Scientist: The target is 2-amino-4-hydroxy-6-hydroxymethyldihydropteridine pyrophosphokinase from Hyphomicrobium: MSNCIIALGSNLGDKAANIDKAIALLTEPGDVKLVDRSRNYATEPWGKTDQDWFINAAIAVTTKLAPKDLLARCKDIERRMGRVPTEKWGPRIIDLDLLVYGNVAMDDPVLVLPHPHIGARAFVLAPLMDIAPDRVIAGRRVRDMHAAIDATGVRAVD

The starting nanobody, numbered sequentially along its chain, is: EVQLVESGGGVVQPGGSLRLSCAASGFTFRGYNMYWYRQAAGIERELIASIEFDGFTNYVDSVKGRFTISRDNSENTMYLQMNSLRAEDTGLYYCAKDEIPGGYIGPFGYGSELVWGQGTLVTVSS

This is the structural model for those sequences.
Amino acid sequence: MSNCIIALGSNLGDKAANIDKAIALLTEPGDVKLVDRSRNYATEPWGKTDQDWFINAAIAVTTKLAPKDLLARCKDIERRMGRVPTEKWGPRIIDLDLLVYGNVAMDDPVLVLPHPHIGARAFVLAPLMDIAPDRVIAGRRVRDMHAAIDATGVRAVD
Amino acid sequence: EVQLVESGGGVVQPGGSLRLSCAASGFTFRGYNMYWYRQAAGIERELIASIEFDGFTNYVDSVKGRFTISRDNSENTMYLQMNSLRAEDTGLYYCAKDEIPGGYIGPFGYGSELVWGQGTLVTVSS
């Protein structure tokens, strides 16, 4: 059993419901078990885009799935939940990102663990503070990474 | 140095076929999602097809059933087979890739930008 952290995000449709559905789909088969879940956070879009603002969350889970099998499960959920029906090809309704898989370090062409951008994103660090503030990731404690970053524009919504 | 080099464009009559290639170098090709965009004169580039790192494909409705995207990871090359070509398919066709490997960041925009090729011209006319 490995203690893993997965980030979730949605900027289309009923964003909170999309996060709830993704977690339910991930855990329904029984081989991924939810340990803890963060609050939902609202995040202003960054960069120049016509995208809506985001809801982000993070979960802690345990699983016997290997790292790449857990990744494949996350990709399957994104594809099953699909896109908002529109006339143009848009972003997915839900994104799931594998951030941490136990103490595994990987630098594989399809999967880098721990996720290289955890410390650079307030919308990742804020939910992580709810579930794993003392977790050390790539030599840095979550609370220390959070303290070092500008969290303006990220706020809890529940 | 990342390079994406498109080839295979040309002049073809309506109903004809072309196969475009995108030769990739400077990165570990098999780990990245790849895309075909096209640009008609006076219009913004539009995404027409994608192939993800694991082979999953998507198409816009206007090309679905006529175009086939594929990749050969051993040759670091992506392809677009274009059949039943129409005048509306005329344009400059671009190969693109995500800046970040496809396995852990999707099109959600977590700092992801596209890296572009130079384009290859397709002209469909009688």

Colleague: All structures and binding changes here are computed predictions, not laboratory measurements.

Scientist: The first round changes the binder's glutamate 52 to arginine, glycine 103 to histidine and isoleucine 105 to alanine. What happens?

Colleague: It ranks far worse, so the starting nanobody remains the working design. No reliable pose emerges. Binder Glu52 had a salt bridge with target Arg79, which an arginine might repel, but the other substitutions could also contribute.

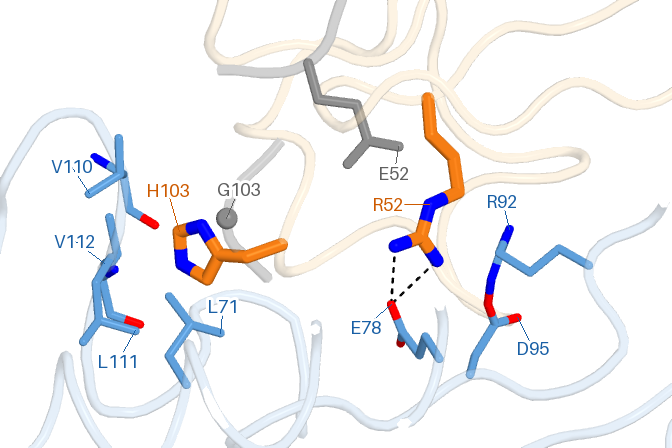
Glycine 103 to histidine and glutamate 52 to arginine, old side chains gray and new orange, with target Leu71, Glu78 and Val110 in blue. Here and below, any dashes link polar atoms that lie close in one sampled model; the description keeps to bonds found in a majority of the models.

Scientist: What about glycine 109 to serine with tyrosine 110 to arginine?

Colleague: The ranking hardly moves, and neither is kept. Binder Arg110 preserves the tyrosine's contact with target Phe123 and adds target Phe54 and Asn56, while binder Val60 leaves target Trp89. Position 109 still has no consistent partner.

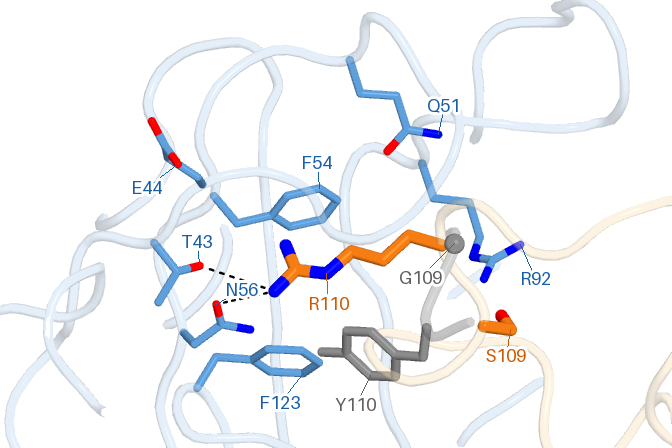
Tyrosine 110 to arginine and glycine 109 to serine, with target Phe54, Asn56 and Phe123.

Scientist: And phenylalanine 56 to tyrosine, proline 107 to isoleucine and glycine 109 to serine?

Colleague: The modelled interaction gets much stronger, and all three enter the working design. The pose shifts. Where binder Pro107 only grazed target Asp95, Ile107 packs against target Asp95 and Phe123 and makes backbone hydrogen bonds to target Asp95 and Asp97. Proline has no backbone NH to donate, so replacing it plausibly helps, though that substitution isn't isolated. Binder Tyr56 still rests on target Arg79, and binder Ser109 makes only glancing contacts.

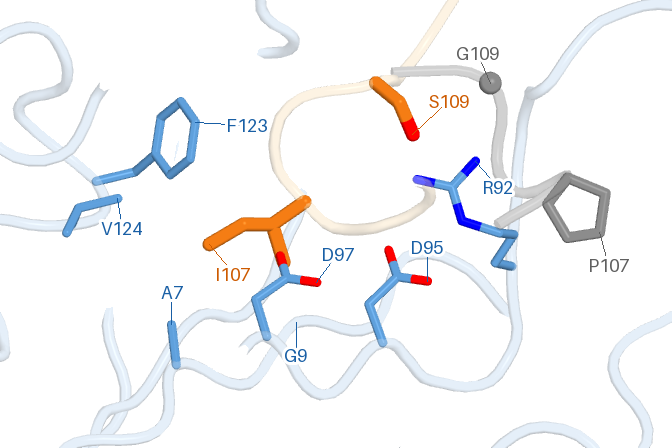
Proline 107 to isoleucine and glycine 109 to serine, the old binder overlaid on the new pose, with target Asp95, Asp97 and Phe123.

Scientist: How do asparagine 58 to serine, glycine 103 to proline and tyrosine 110 to arginine fare?

Colleague: They rank worse and are dropped. Binder Pro103 settles against target Val110, and binder Arg110 gains a salt bridge to target Asp95. However, the tyrosine's hydrogen bond to target Gln51 disappears, as does binder Gly106's to target Arg92, perhaps outweighing the gains. Position 58 had little contact to lose.

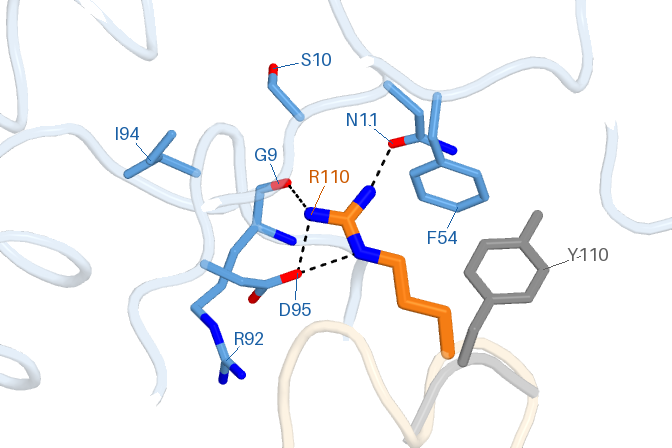
Tyrosine 110 to arginine, with target Asn11, Phe54, Arg92 and Asp95.

Scientist: Next are tyrosine 56 to asparagine, tyrosine 104 to serine and serine 112 to glycine.

Colleague: That ranks about the same, so the working design stands. Binder Asn56 loosens from target Arg79, and binder Gly112 loses a backbone bond to target Trp89, but binder Ser104 retains the hydrogen bond to target Val112. In the shifted pose, new packing on target His117 and Pro109 may compensate.

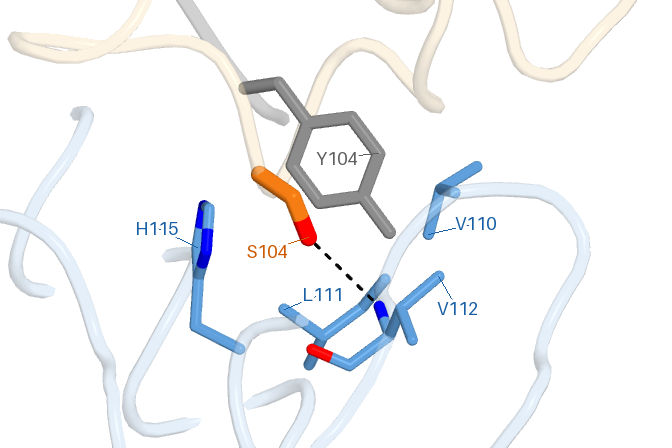
Tyrosine 104 to serine, with target Val112 and His115.

Scientist: What of tyrosine 56 to phenylalanine with isoleucine 105 to valine?

Colleague: The modelled interaction is essentially unchanged, and neither carries forward. Either ring at binder position 56 lies against target Arg79, suggesting the hydroxyl is dispensable here. The shorter binder Val105 loses target Trp89, which binder Leu47, Ser50 and Asn58 pick up.

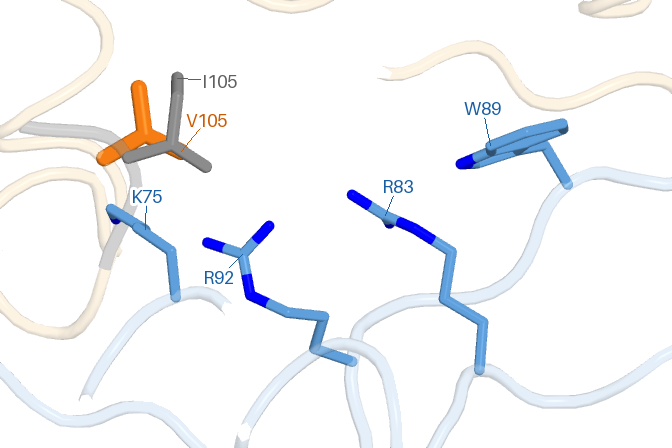
Isoleucine 105 to valine, with target Lys75, Trp89 and Arg92.

Scientist: Suppose the round has just glycine 103 to proline and tyrosine 110 to arginine?

Colleague: The pair ranks worse and is set aside, so the earlier decline didn't require the substitution at 58. Binder Pro103 gains packing on target Leu71 and Val110, but binder Arg110 keeps only target Phe54 among the tyrosine's partners. Binder Gly106 again loses its bond to target Arg92.

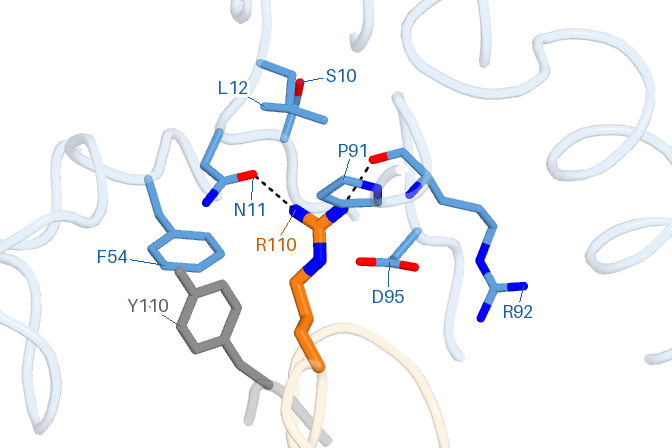
Tyrosine 110 to arginine, with target Phe54, Pro91 and Arg92.

Scientist: And phenylalanine 53 to tyrosine, tyrosine 56 to phenylalanine and isoleucine 107 to proline?

Colleague: The modelled interaction gets much weaker, and none is kept. Binder Pro107 gives up the backbone bonds to target Asp95 and Asp97, consistent with a need for that NH. Binder Tyr53 also loses the phenylalanine's packing on target Leu71 and Lys75, so the blame may be shared. Binder Phe56 holds on to target Arg79.

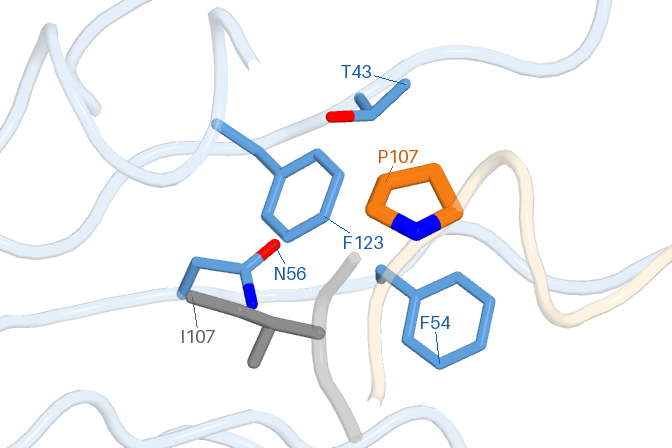
Isoleucine 107 to proline, the old binder overlaid on the new pose, with target Asn56 and Phe123.

Scientist: What does glycine 103 to proline do alongside serine 112 to glycine?

Colleague: The variant ranks worse and is discarded. Binder Pro103 meets target Val110, and binder Gly112 still bonds to target Trp89. Binder Tyr110 loses packing on target Gln51 and Gly90, which new contacts with target Lys88 apparently don't offset.

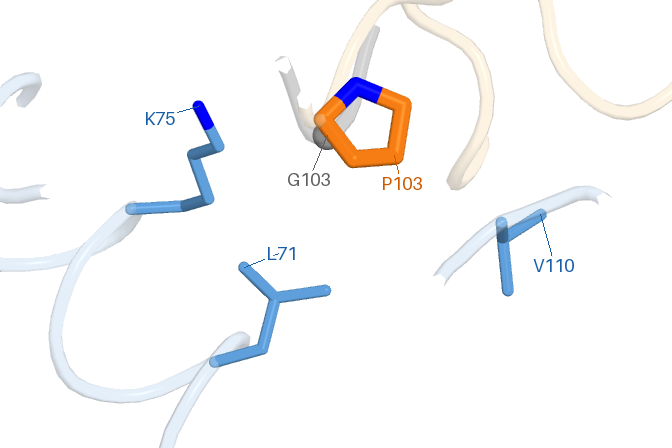
Glycine 103 to proline, with target Leu71, Lys75 and Val110.

Scientist: Then glycine 102 to alanine with glycine 111 to valine?

Colleague: This ranks better and becomes the working design. Their own contacts don't explain it: binder Ala102 merely brushes target Pro109, and binder Val111 loses the glycine's backbone bond to target Trp89. Replacing flexible glycines may instead favor a different CDR3 loop shape. Binder Gly103 now bonds to target Pro109, backbone to backbone, and binder Tyr104 reaches target His117, though some other contacts go.

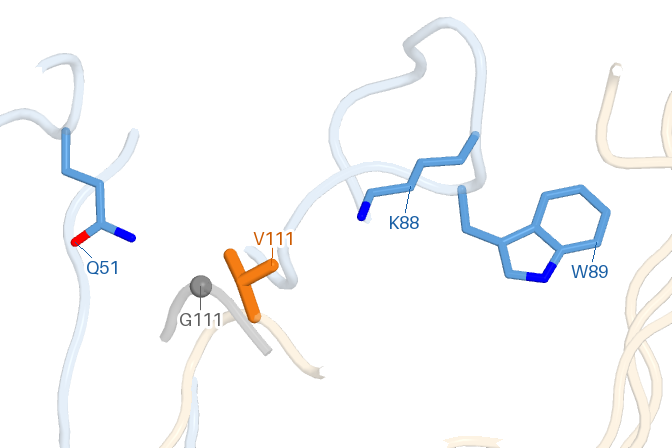
Glycine 111 to valine, with target Gln51, Lys88 and Trp89.

Scientist: How about tyrosine 56 to leucine and asparagine 58 to glutamine?

Colleague: They rank far worse and are dropped. Binder Tyr56 lay against target Arg79, while binder Asn58 had no regular partner. Without a dependable new pose the cause is unclear, especially as losing the ring was tolerated earlier.

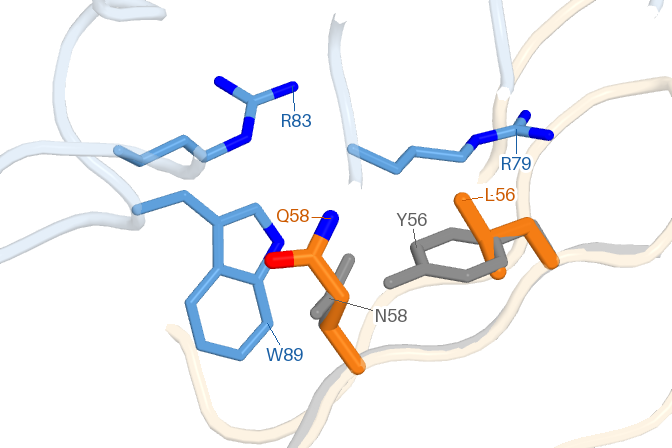
Asparagine 58 to glutamine and tyrosine 56 to leucine, overlaid on the earlier pose, with target Arg79, Arg83 and Trp89.

Scientist: And tyrosine 56 to phenylalanine with alanine 102 to glycine?

Colleague: The modelled interaction becomes far weaker, so the working design stays. Binder Phe56 still contacts target Arg79, but CDR3 loses its backbone bond to target Pro109 and some packing on target His117 and Ile118. Since phenylalanine was tolerated in one earlier round, the restored glycine is the likelier cause.

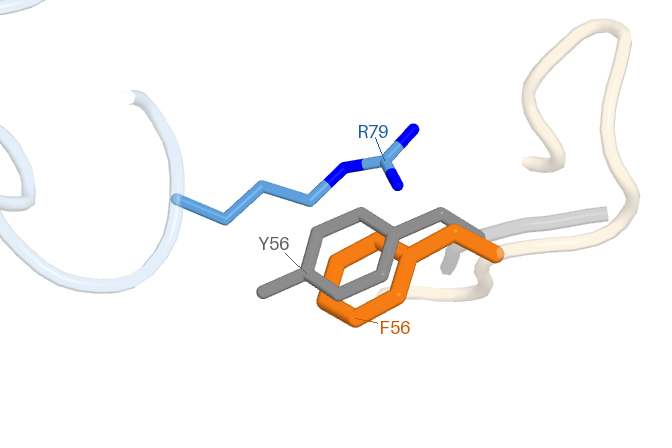
Tyrosine 56 to phenylalanine, with target Arg79.

Scientist: What follows from tyrosine 35 to arginine, tyrosine 56 to asparagine and isoleucine 107 to leucine?

Colleague: The design ranks far worse, and nothing carries over. It can't be placed reliably. Binder Ile107 had fitted against target Asp95, Asp97 and Phe123, where leucine's different branching might fit poorly. The added charge at 35 or the lost ring at 56 could equally matter.

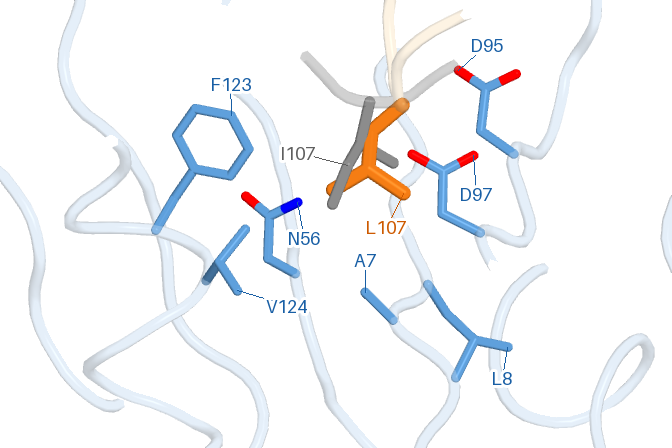
Isoleucine 107 to leucine, with target Asp95, Asp97 and Phe123.

Scientist: What about glycine 103 to proline and tyrosine 110 to arginine on this working design?

Colleague: The modelled interaction gets stronger, and both are kept. Binder Pro103 trades a backbone bond for packing on target Pro109, Val110 and Leu111. Binder Arg110 retains target Phe54, hydrogen bonds to target Asn11 and the backbone of target Arg92, and pairs with the negative charge of target Asp95. The same substitutions ranked worse before binder Ala102 and Val111 arrived, so their value depends on the surrounding loop.

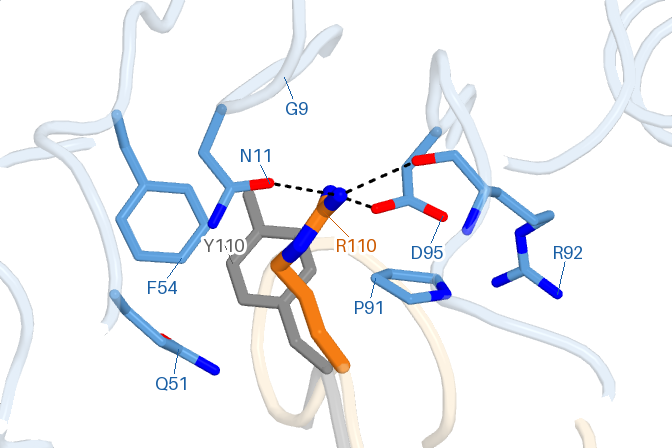
Tyrosine 110 to arginine, with target Asn11, Phe54, Arg92 and Asp95.

Scientist: Next come tyrosine 56 to glutamate, asparagine 58 to leucine and glycine 106 to tyrosine.

Colleague: That round ranks far worse and is discarded, with no trustworthy pose. Binder Tyr56 and Asn58 had rested on target Arg79 and Trp89, respectively. Binder Gly106 sat near target Arg92, Asp95 and Asp97, possibly leaving no room for a ring.

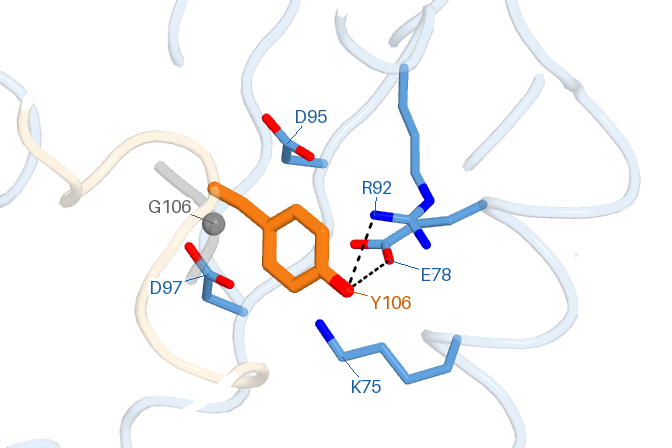
Glycine 106 to tyrosine, with target Arg92, Asp95 and Asp97.

Scientist: And aspartate 54 to tryptophan with isoleucine 105 to tryptophan?

Colleague: A much weaker modelled interaction results, so neither stays. Binder Trp105 packs on target Arg92, which isoleucine only skimmed, but binder Ile107 loses packing on target Asp97. Binder Trp54 forfeits the salt bridge to target Arg79 without finding another partner, a plausible cost.

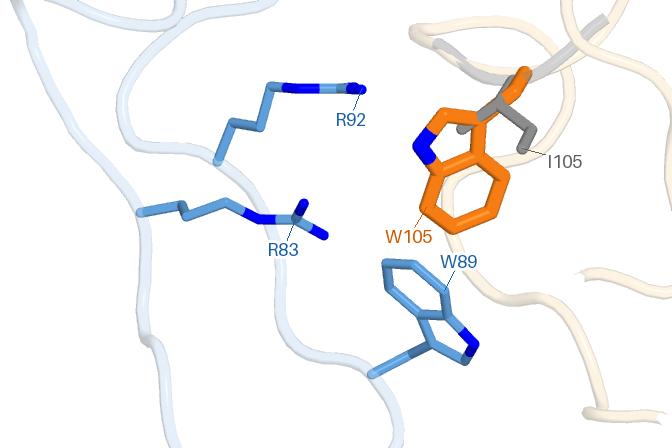
Isoleucine 105 to tryptophan, with target Arg83, Trp89 and Arg92.

Scientist: How do tyrosine 56 to aspartate and tyrosine 104 to glutamine compare?

Colleague: They rank far worse and aren't adopted. Despite its complementary charge, binder Asp56 loses touch with target Arg79. Binder Gln104 hydrogen bonds to target Val112 and His115 but lacks the ring's packing on target Pro116 and His117. The pose shifts, and binder Arg30 loses its salt bridge to target Asp108.

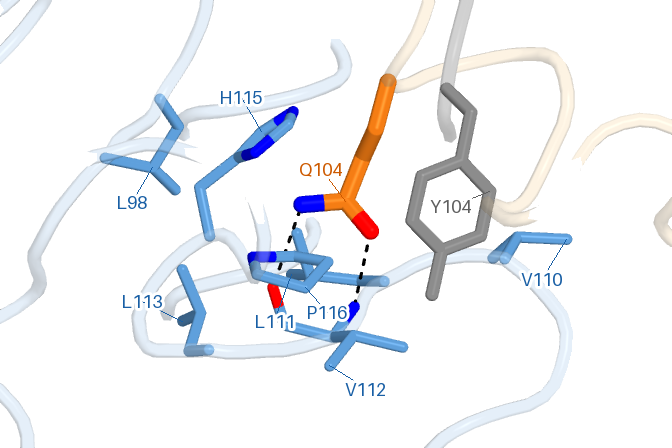
Tyrosine 104 to glutamine, with target Leu111, Val112 and His115.

Scientist: What about glycine 31 to asparagine, tyrosine 32 to serine and arginine 110 to glutamine?

Colleague: The modelled interaction gets far weaker, leaving the working design unchanged. Neutral binder Gln110 hydrogen bonds to target Asp95 but cannot form the salt bridge. Binder Asn31 engages target Pro109 in a shifted pose, while binder Thr28 and Arg30 lose contacts. Either disturbance could matter. Position 32 has no stable contact before or after.

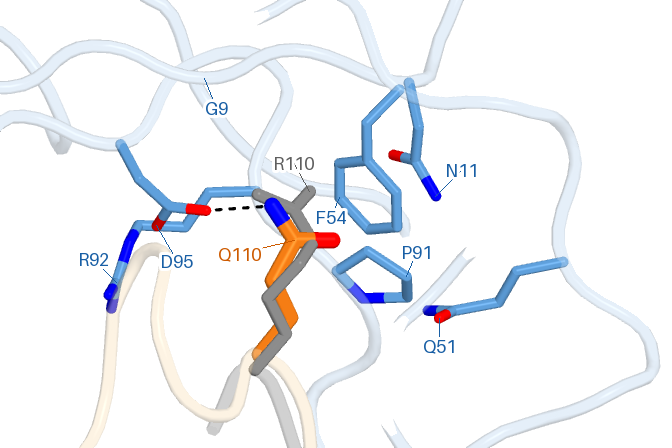
Arginine 110 to glutamine, with target Asn11, Phe54 and Asp95.

Scientist: Which design is best overall?

Colleague: The one carrying Tyr56, Ala102, Pro103, Ile107, Ser109, Arg110 and Val111, which ranks far better than the start: EVQLVESGGGVVQPGGSLRLSCAASGFTFRGYNMYWYRQAAGIERELIASIEFDGYTNYVDSVKGRFTISRDNSENTMYLQMNSLRAEDTGLYYCAKDEIPAPYIGIFSRVSELVWGQGTLVTVSS

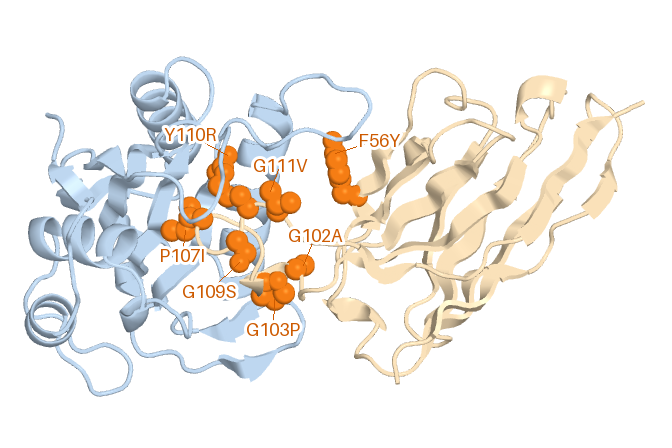
The final complex, target pale blue and binder pale orange, with side chains that differ from the start as orange spheres.

Scientist: So what does this target want from a binder?

Colleague: The predictions favor acidic binder residues at 52 and 54 facing target Arg79, with an aromatic ring at 56 alongside. Binder Phe53 covers target Leu71, Lys75 and Val110, binder Arg30 pairs with target Asp108, and binder positions 35, 47, 50, 58 and 60 gather around target Trp89.

In CDR3, they favor a hydrophobic isoleucine at 107, its backbone free to bond to target Asp97, and aromatics at 104 and 108 against target His115 and His117. Proline at 103 and arginine at 110 help as a pair, but only once alanine at 102 and valine at 111 are present.

They disfavor designs that remove those acids, restore proline at 107 or glycine at 102, put a bulky ring at 106, or swap arginine at 110 for glutamine. Because every round combines substitutions, these preferences for single positions remain inferences.